Designing an antibody Fv against a Listeria fibronectin type III domain

The target sequence comes from a fibronectin type III domain-containing protein of Listeria seeligeri: MQTLLLHPEPPQTPAGIDGTSTVTTVNLTWPETEGASSYNIYRNGTKVGSTDSGSYKDTGLVASTEYIYTIEAVNNELVSEQSSEFTIVTAESTGSA

The starting antibody Fv is: VH: EVQLQESGPSLVKPSQTLSLTCSVTGDSITSDEISWIRKFPGNKLEYMGYILEDGATYYHPSLKSRISITRDTSKNQHYLQLSSVTTEDTATYYCANEELEYWGEGTLVTVSA VL: DIVLTQSPATLSVTPGDSVSLSCRASQSVRHNLHWYQQKSHESPRLLIKYASRSVSGIPSRFSGSGSGTDFTLSINSVETEDFGMYFCQQIREEPYTFGGGTKLEIK

The two are predicted to dock like this:
């Protein structure tokens, strides 16, 4: 009789993505996903980083610019579907030259 | 592990420029992101502005014409200048890291004729 | 600008009581709200970030809840070192703004 092995399953898709922006950065936050060991962060469809917690700071952005983020959870080699899109606009530059 | 300390004059005359220095020390010494906050008499806090690691700045709209936030990364120092002060600029001035986790001790600046 | 209204202005309690402090935003800030403590002659101290996230080194008796426009800071079993001012701050949009504060004092 085969013992019932746990079939590896991808983690749940991250939900509840939120964030704030500065002139050139975005701080993303989301509730941590049960079963996730890490997360991959995509900006405008391109992977920009990963994290092992429910937050990520994206840098090197352009002022007054719209960015679209999605996040996927990772459990070892298994990945969730990508989250719903989160859209945010960086702040307008107020510094004088 | 990060330590911030404000320094500068405690008394400034109206119409002068208030100039403060924030000195940063500790394990996060390479962070160049600083916010300036002030607390008025009566416990009202105002977020004045920030400077980011890449040098980008933000200034509160009401201060935009009078404020400058700059830094010297070689000295781990940040500078606040507020020109054309009035008695309404009397406050305790704080520097903090951009996320406001680590704050300086604050310095009271009185603007008096 | 987003206005944050804190209530009550003053809250008088006995050590050991559990208390709740309110912060209401004039428009939704989603979860982008922080809580600070400031004791007499001290600098502000971050207690809770993003409405409900814990901060390293902060006693577990402090917790936050809420989203959108209504937020609560809870202190379970107030201790004598907890007396002082409490401020909320929104970071949803610039200019970042603070509430007017709640003074927690001994009854």
């Amino acid at each position: 009789m085969q013992t019932l092995l746990l079939h590896p399953e991808p983690p749940q898709t991250p939900a509840g993505i939120d964030g704030t922006s500065t002139v050139t950065t975005v701080n993303l936050t989301w509730p941590e996903t049960e079963g996730a060991s890490s997360y991959n962060i995509y900006r405008n469809g391109t992977k920009v980083g990963s994290t092992d917690s429910g937050s990520y700071k994206d840098t090197g952005l352009v002022a007054s610019t719209e960015y679209i983020y999605t996040i996927e959870a990772v459990n070892n080699e298994l990945v969730s579907e990508q989250s719903s899109e989160f859209t945010i606009v960086t702040a307008e530059s107020t510094g004088s030259a | 592990e990060v330590q911030l300390q404000e320094s500068g004059p405690s008394l400034v005359k109206p119409s002068q420029t208030l100039s403060l220095t924030c000195s940063v020390t500790g394990d996060s010494i390479t962070s160049d992101e600083i916010s300036w906050i002030r607390k008025f008499p009566g416990n009202k806090l105002e977020y004045m502005g920030y400077i980011l690691e890449d040098g980008a700045t933000y200034y509160h709209p009401s201060l935009k014409s009078r404020i400058s936030i700059t830094r010297d990364t070689s000295k781990n120092q940040h500078y606040l200048q507020l020109s054309s002060v009035t008695t309404e600029d009397t406050a305790t001035y704080y520097c903090a890291n951009e996320e406001l986790e680590y704050w300086g001790e604050g310095t009271l600046v009185t603007v008096s004729a | 600008d987003i206005v944050l209204t804190q209530s009550p202005a003053t809250l008088s309690v006995t050590p050991g009581d559990s208390v709740s402090l309110s912060c209401r935003a004039s428009q939704s800030v989603r979860h982008n709200l922080h809580w600070y403590q400031q004791k007499s002659h001290e600098s502000p101290r971050l207690l809770i970030k993003y409405a409900s996230r814990s901060v390293s080194g902060i006693p577990s008796r402090f917790s936050g809840s809420g989203s959108g426009t209504d937020f609560t800071l809870s202190i379970n079993s107030v201790e004598t070192e907890d007396f002082g001012m409490y401020f909320c701050q929104q970071i949803r949009e610039e200019p970042y703004t603070f509430g007017g504060g709640t003074k927690l004092e001994i009854k």

Residues are numbered sequentially along each chain, and the binder's are marked VH or VL. The structures, and the effect of each change on binding, are computed rather than measured.

The site spans strands and loops rich in threonine. VH CDR-H2 covers target Thr22, Val23 and Thr24 and reaches target Thr94, while VH Glu33 and Glu99 form salt bridges with target Lys57. VL rests against target Thr20 and Thr29, and VL Arg30 and Arg92 pair with target Asp18.

Problem: Is the variant with arginine in place of VL His31 expected to gain or lose affinity?

Solution: Likely neither, so the starting design stays. In CDR-L1, the histidine's backbone hydrogen bond to target Asp18 gives way to a bond from arginine to the backbone of target Gly16, plausibly an even trade.

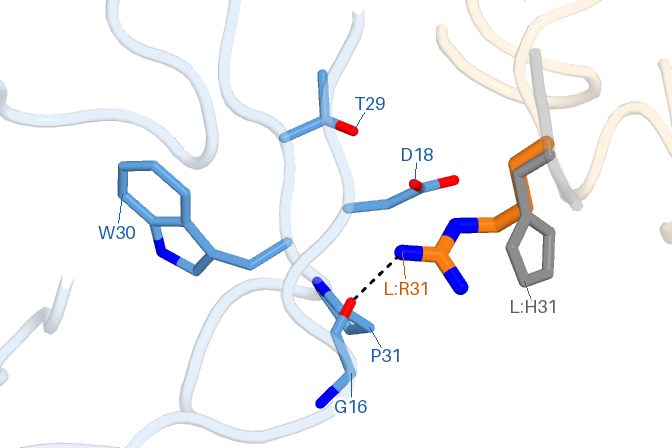
Arginine (orange) replaces VL His31 (gray), with target residues including Gly16 and Asp18 in blue. The close-ups each come from a single predicted structure, whose polar contacts are dashed; the description keeps to bonds found in a majority of the models.

Problem: What is the binding verdict on glutamate in place of VH Tyr50?

Solution: Unfavorable: predicted binding is far weaker, and the change is dropped. This CDR-H2 tyrosine lies against target Thr22 and Val23 and hydrogen-bonds to the Val23 backbone. The variant has no reliable modelled position on the target. Glutamate probably sacrifices the ring's packing while bringing a charge beside a nonpolar surface.

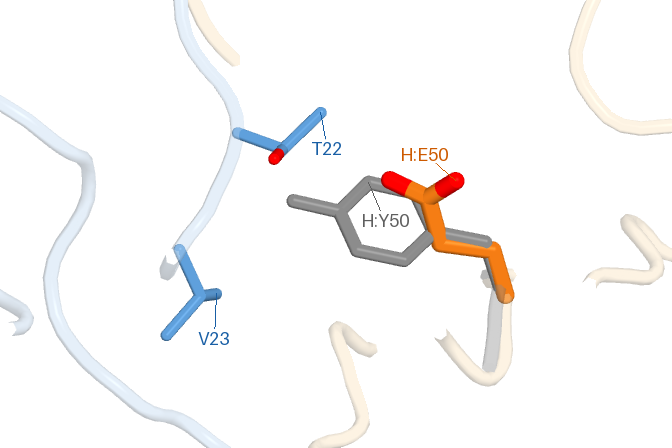
Glutamate in place of VH Tyr50 is laid onto the earlier pose, beside target Thr22 and Val23.

Problem: Does isoleucine in place of VL Tyr50 make the binder stick better?

Solution: No, predicted binding stays roughly where it was, and tyrosine remains. The CDR-L2 ring rests on target Thr29, which isoleucine only grazes. The reduced contact seems to cost little here.

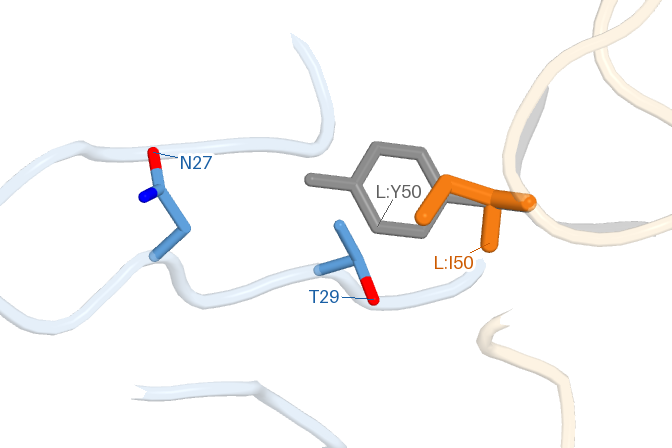
Isoleucine replaces VL Tyr50 near target Asn27 and Thr29.

Problem: Is the variant with histidine in place of VH Leu52 a stronger binder?

Solution: No, it is predicted to be far weaker and is set aside. The CDR-H2 leucine sits against target Thr22, and with histidine no trustworthy complex emerges. A rigid, polar ring may fit poorly where an aliphatic side chain meets the threonine.

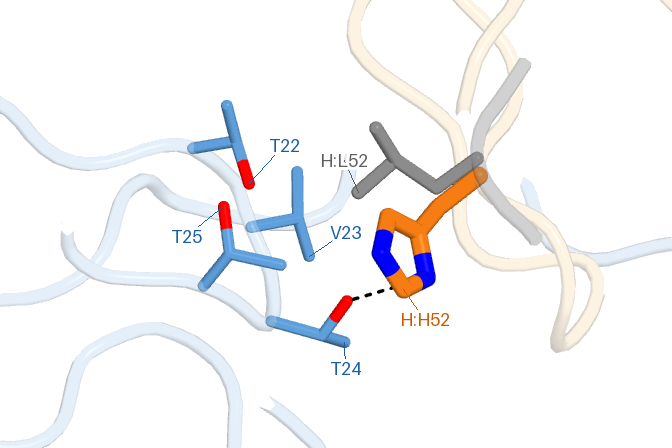
Histidine replaces VH Leu52 beside target Thr22 through Thr25.

Problem: Predict which way leucine in place of VH Ala56 shifts affinity.

Solution: Downward; predicted affinity drops steeply, so alanine stays. Its methyl group, also in CDR-H2, nestles against target Val23. The leucine variant cannot be placed with confidence, perhaps because the longer side chain has no room.

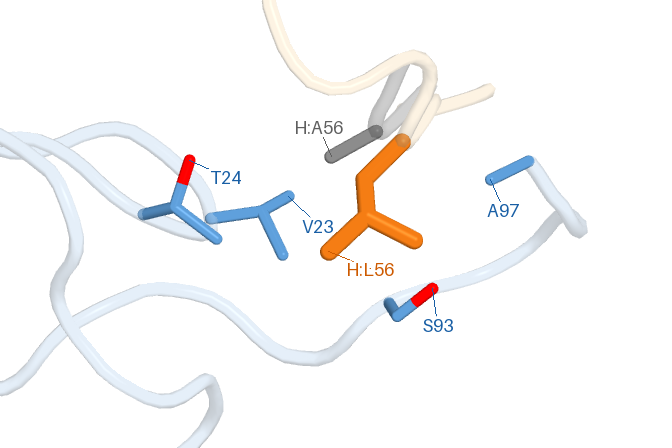
Leucine replaces VH Ala56 near target Val23, Thr24 and Ser93.

Problem: Assess whether phenylalanine in place of VL Tyr50 is predicted to raise or lower affinity.

Solution: It is predicted to lower it, and the starting design is still the best design so far. Both rings lean on target Thr29. The change removes a hydroxyl, but the contacts do not explain the loss.

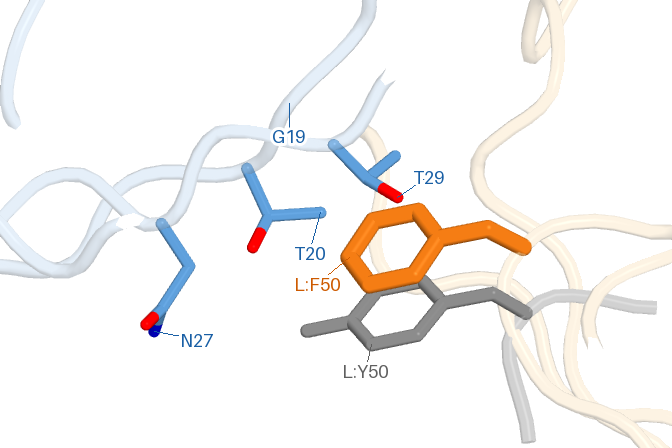
Phenylalanine replaces VL Tyr50, shown with target Gly19, Thr20, Asn27 and Thr29.

Problem: What is the verdict on threonine in place of VL Arg92?

Solution: Favorable: predicted binding is stronger, and this becomes the best design so far. The CDR-L3 arginine's salt bridge to target Asp18 disappears, and threonine merely brushes target Thr20. Nearby, VL Arg30 gains a hydrogen bond to the backbone of target Gly19 and VL Asn32 gains one to target Asp18, while VL His31 loses its backbone bond to that aspartate. The shorter side chain may let CDR-L1 settle more favorably, outweighing the lost salt bridge.

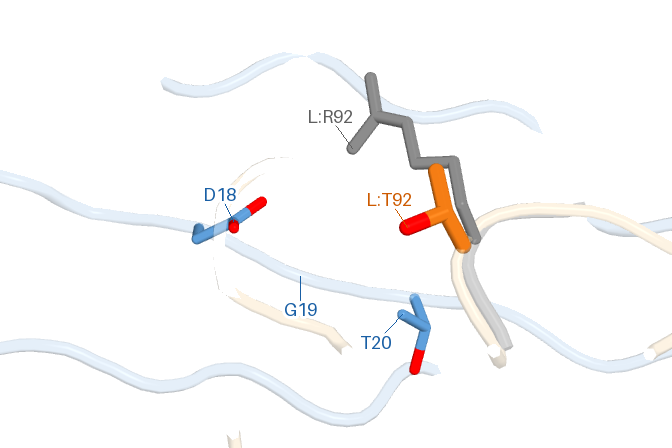
Threonine replaces VL Arg92 beside target Asp18, Gly19 and Thr20.

Problem: With VL Thr92 carried forward, does phenylalanine in place of VL Tyr50 improve binding?

Solution: No, computed binding is about level, and tyrosine is kept. The ring still meets target Thr29, and VL His31 regains its backbone hydrogen bond to target Asp18. That may offset the cost seen in the earlier trial, suggesting that a change's effect depends on the surrounding sequence.

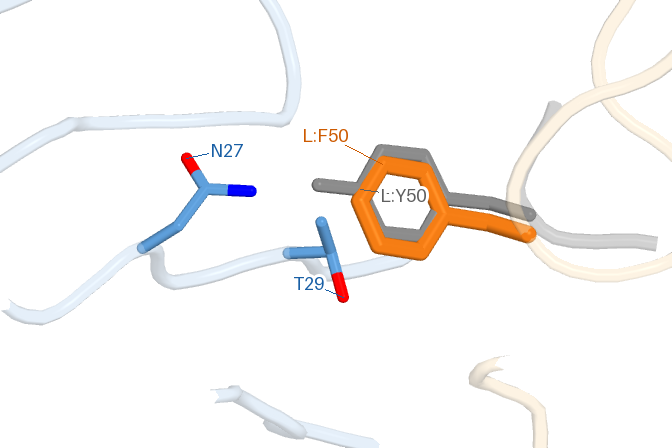
Phenylalanine replaces VL Tyr50 near target Asn27 and Thr29.

Problem: Is the variant with proline in place of VH Ala56 a stronger binder?

Solution: No, it is modelled as much weaker and is discarded. Proline touches target Thr24 as well as alanine's partner, target Val23, so wider contact is no guarantee of benefit. Its ring may crowd the site or strain the loop. Together with the leucine trial, this suggests a position suited to a small, unconstrained residue.

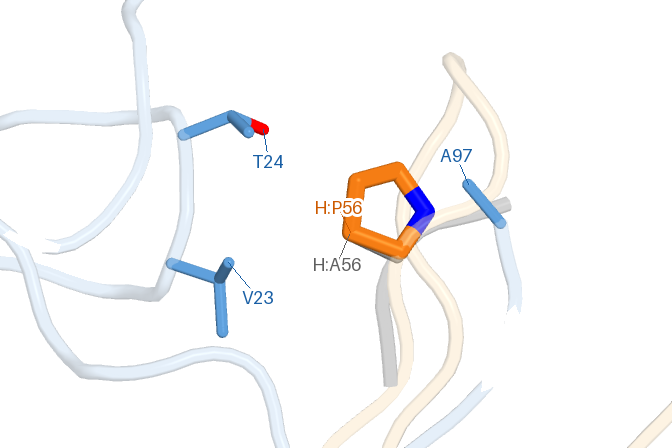
Proline replaces VH Ala56 beside target Val23 and Thr24.

Problem: Predict the direction in which aspartate in place of VH Glu33 moves affinity.

Solution: Neither direction; computed affinity is about the same, and glutamate stays. The shorter CDR-H1 acid preserves the salt bridge to target Lys57, although VH Leu52 loses its packing against target Thr22. Charge appears to matter more than reach at this position.

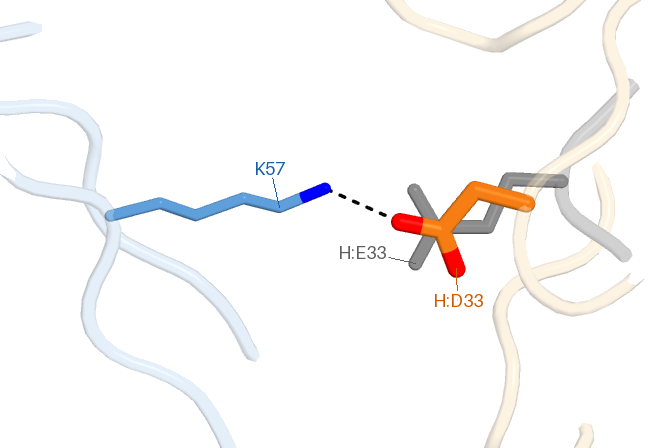
Aspartate replaces VH Glu33 beside target Lys57.

Problem: Is the variant with histidine in place of VL Glu94 expected to gain or lose affinity?

Solution: It is expected to gain, and the change joins VL Thr92 in the best design so far. The CDR-L3 glutamate only skims target Ser21, Thr22 and Ala91, whereas histidine packs against Ala91. A largely neutral ring probably suits this uncharged patch better than a carboxylate with no positive partner there.

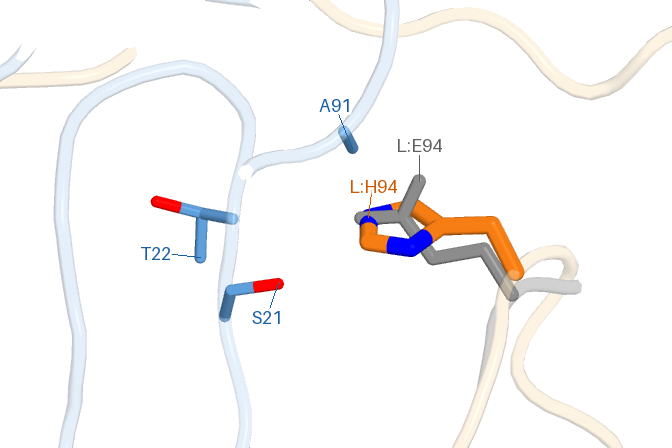
Histidine replaces VL Glu94 near target Ser21, Thr22 and Ala91.

Problem: What is the binding verdict on tyrosine in place of VH Leu52?

Solution: Unfavorable: expected binding is far weaker, so leucine is retained. Leucine fits against target Thr22, but the tyrosine variant yields no dependable binding arrangement. As with histidine, the likely difficulty is a flat, rigid ring in a space shaped for leucine.

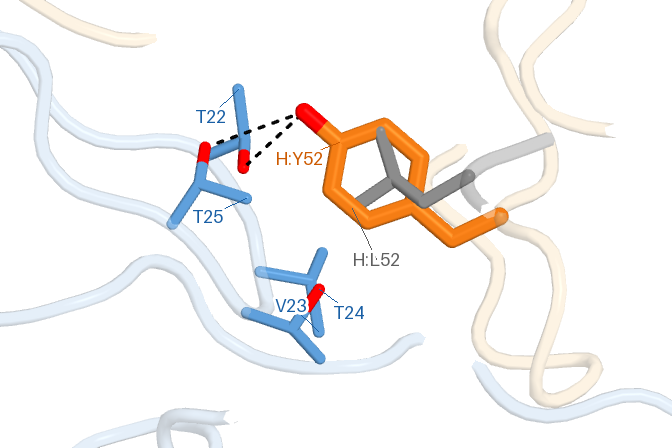
Tyrosine replaces VH Leu52 beside target Thr22 through Thr25.

Problem: Does leucine in place of VL Tyr50 help the binder hold the target?

Solution: No, it makes predicted binding worse and is not kept. Leucine, like tyrosine, lies against target Thr29. The contacts leave unexplained why it loses ground when isoleucine, in an earlier design, does not.

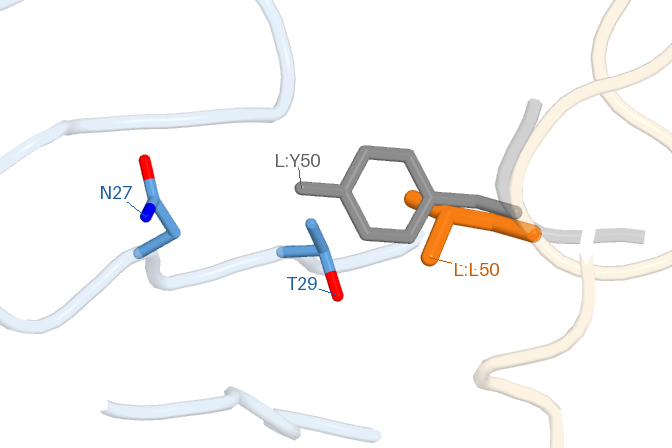
Leucine replaces VL Tyr50 near target Asn27 and Thr29.

Problem: Is the variant with tyrosine in place of VH Glu98 a stronger binder?

Solution: No, it is predicted to bind about as well, and glutamate remains. This CDR-H3 glutamate hardly reaches target Thr22 and Lys57. Tyrosine presses against Thr22, and VL Tyr50 gains a hydrogen bond to target Asn27. However, VH Tyr58 loses its packing against target Thr94, and VH Glu99 its salt bridge to target Lys57. The gains and losses appear to cancel.

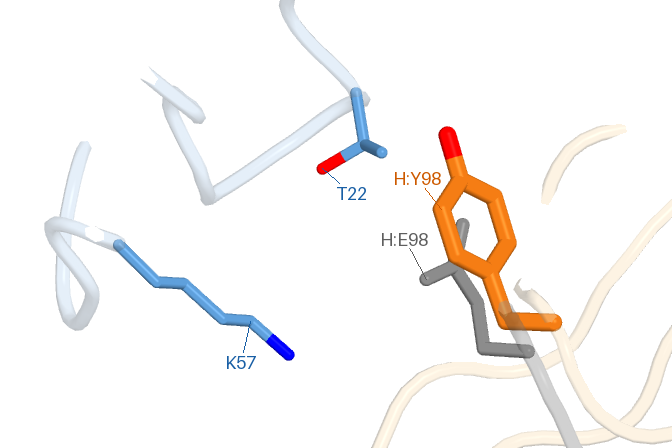
Tyrosine replaces VH Glu98 near target Thr22 and Lys57.

Problem: Predict how phenylalanine in place of VH Tyr59 shifts affinity.

Solution: Predicted affinity holds roughly steady, and the change is not adopted. This CDR-H2 residue hydrogen-bonds to target Thr94 through its backbone, so the bond needs no hydroxyl. Phenylalanine also lies against target Thr94 and Gly95, with no evident benefit.

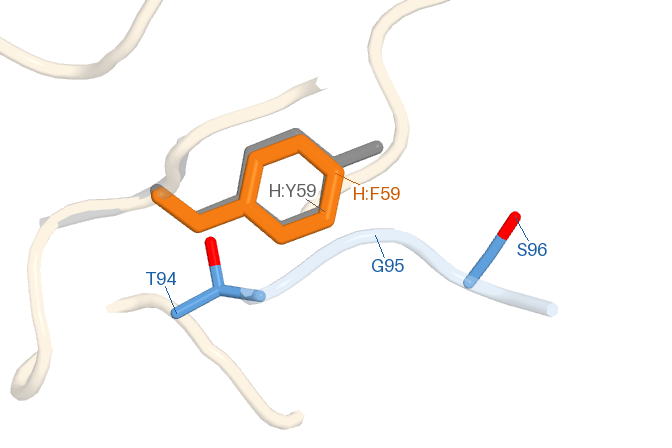
Phenylalanine replaces VH Tyr59 beside target Thr94, Gly95 and Ser96.

The best design overall carries threonine in place of VL Arg92 and histidine in place of VL Glu94. It is predicted to bind far better than the start, with a confidently modelled interface. Its sequence is: VH: EVQLQESGPSLVKPSQTLSLTCSVTGDSITSDEISWIRKFPGNKLEYMGYILEDGATYYHPSLKSRISITRDTSKNQHYLQLSSVTTEDTATYYCANEELEYWGEGTLVTVSA VL: DIVLTQSPATLSVTPGDSVSLSCRASQSVRHNLHWYQQKSHESPRLLIKYASRSVSGIPSRFSGSGSGTDFTLSINSVETEDFGMYFCQQITEHPYTFGGGTKLEIK

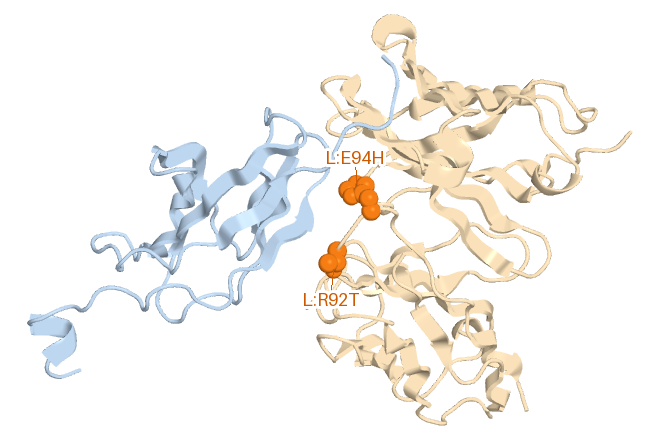
The final complex shows the target in pale blue and the binder in pale orange, with VL Thr92 and His94 as orange spheres.

The predictions favor a closely fitting CDR-H2 over target Thr22 to Thr24: tyrosine at VH 50 for packing and a hydrogen bond, aliphatic leucine at VH 52, and small alanine at VH 56. Target Lys57 is met by VH Glu99 and by either acid at VH 33. VH Asp54 on target Thr24, VH Tyr58 and Lys64 on target Thr94, VL Arg53 on target Thr29 and VL Ile91 on target Thr20 also support the modelled interface, though no trial tests them.

In VL, the predictions favor short, neutral threonine at 92, leaving VL Arg30 and Asn32 to engage target Asp18, and histidine at 94 against target Ala91. Nothing tried improves on VL Tyr50. Above all, the predictions argue against glutamate at VH 50, aromatic rings at VH 52, and leucine or proline at VH 56.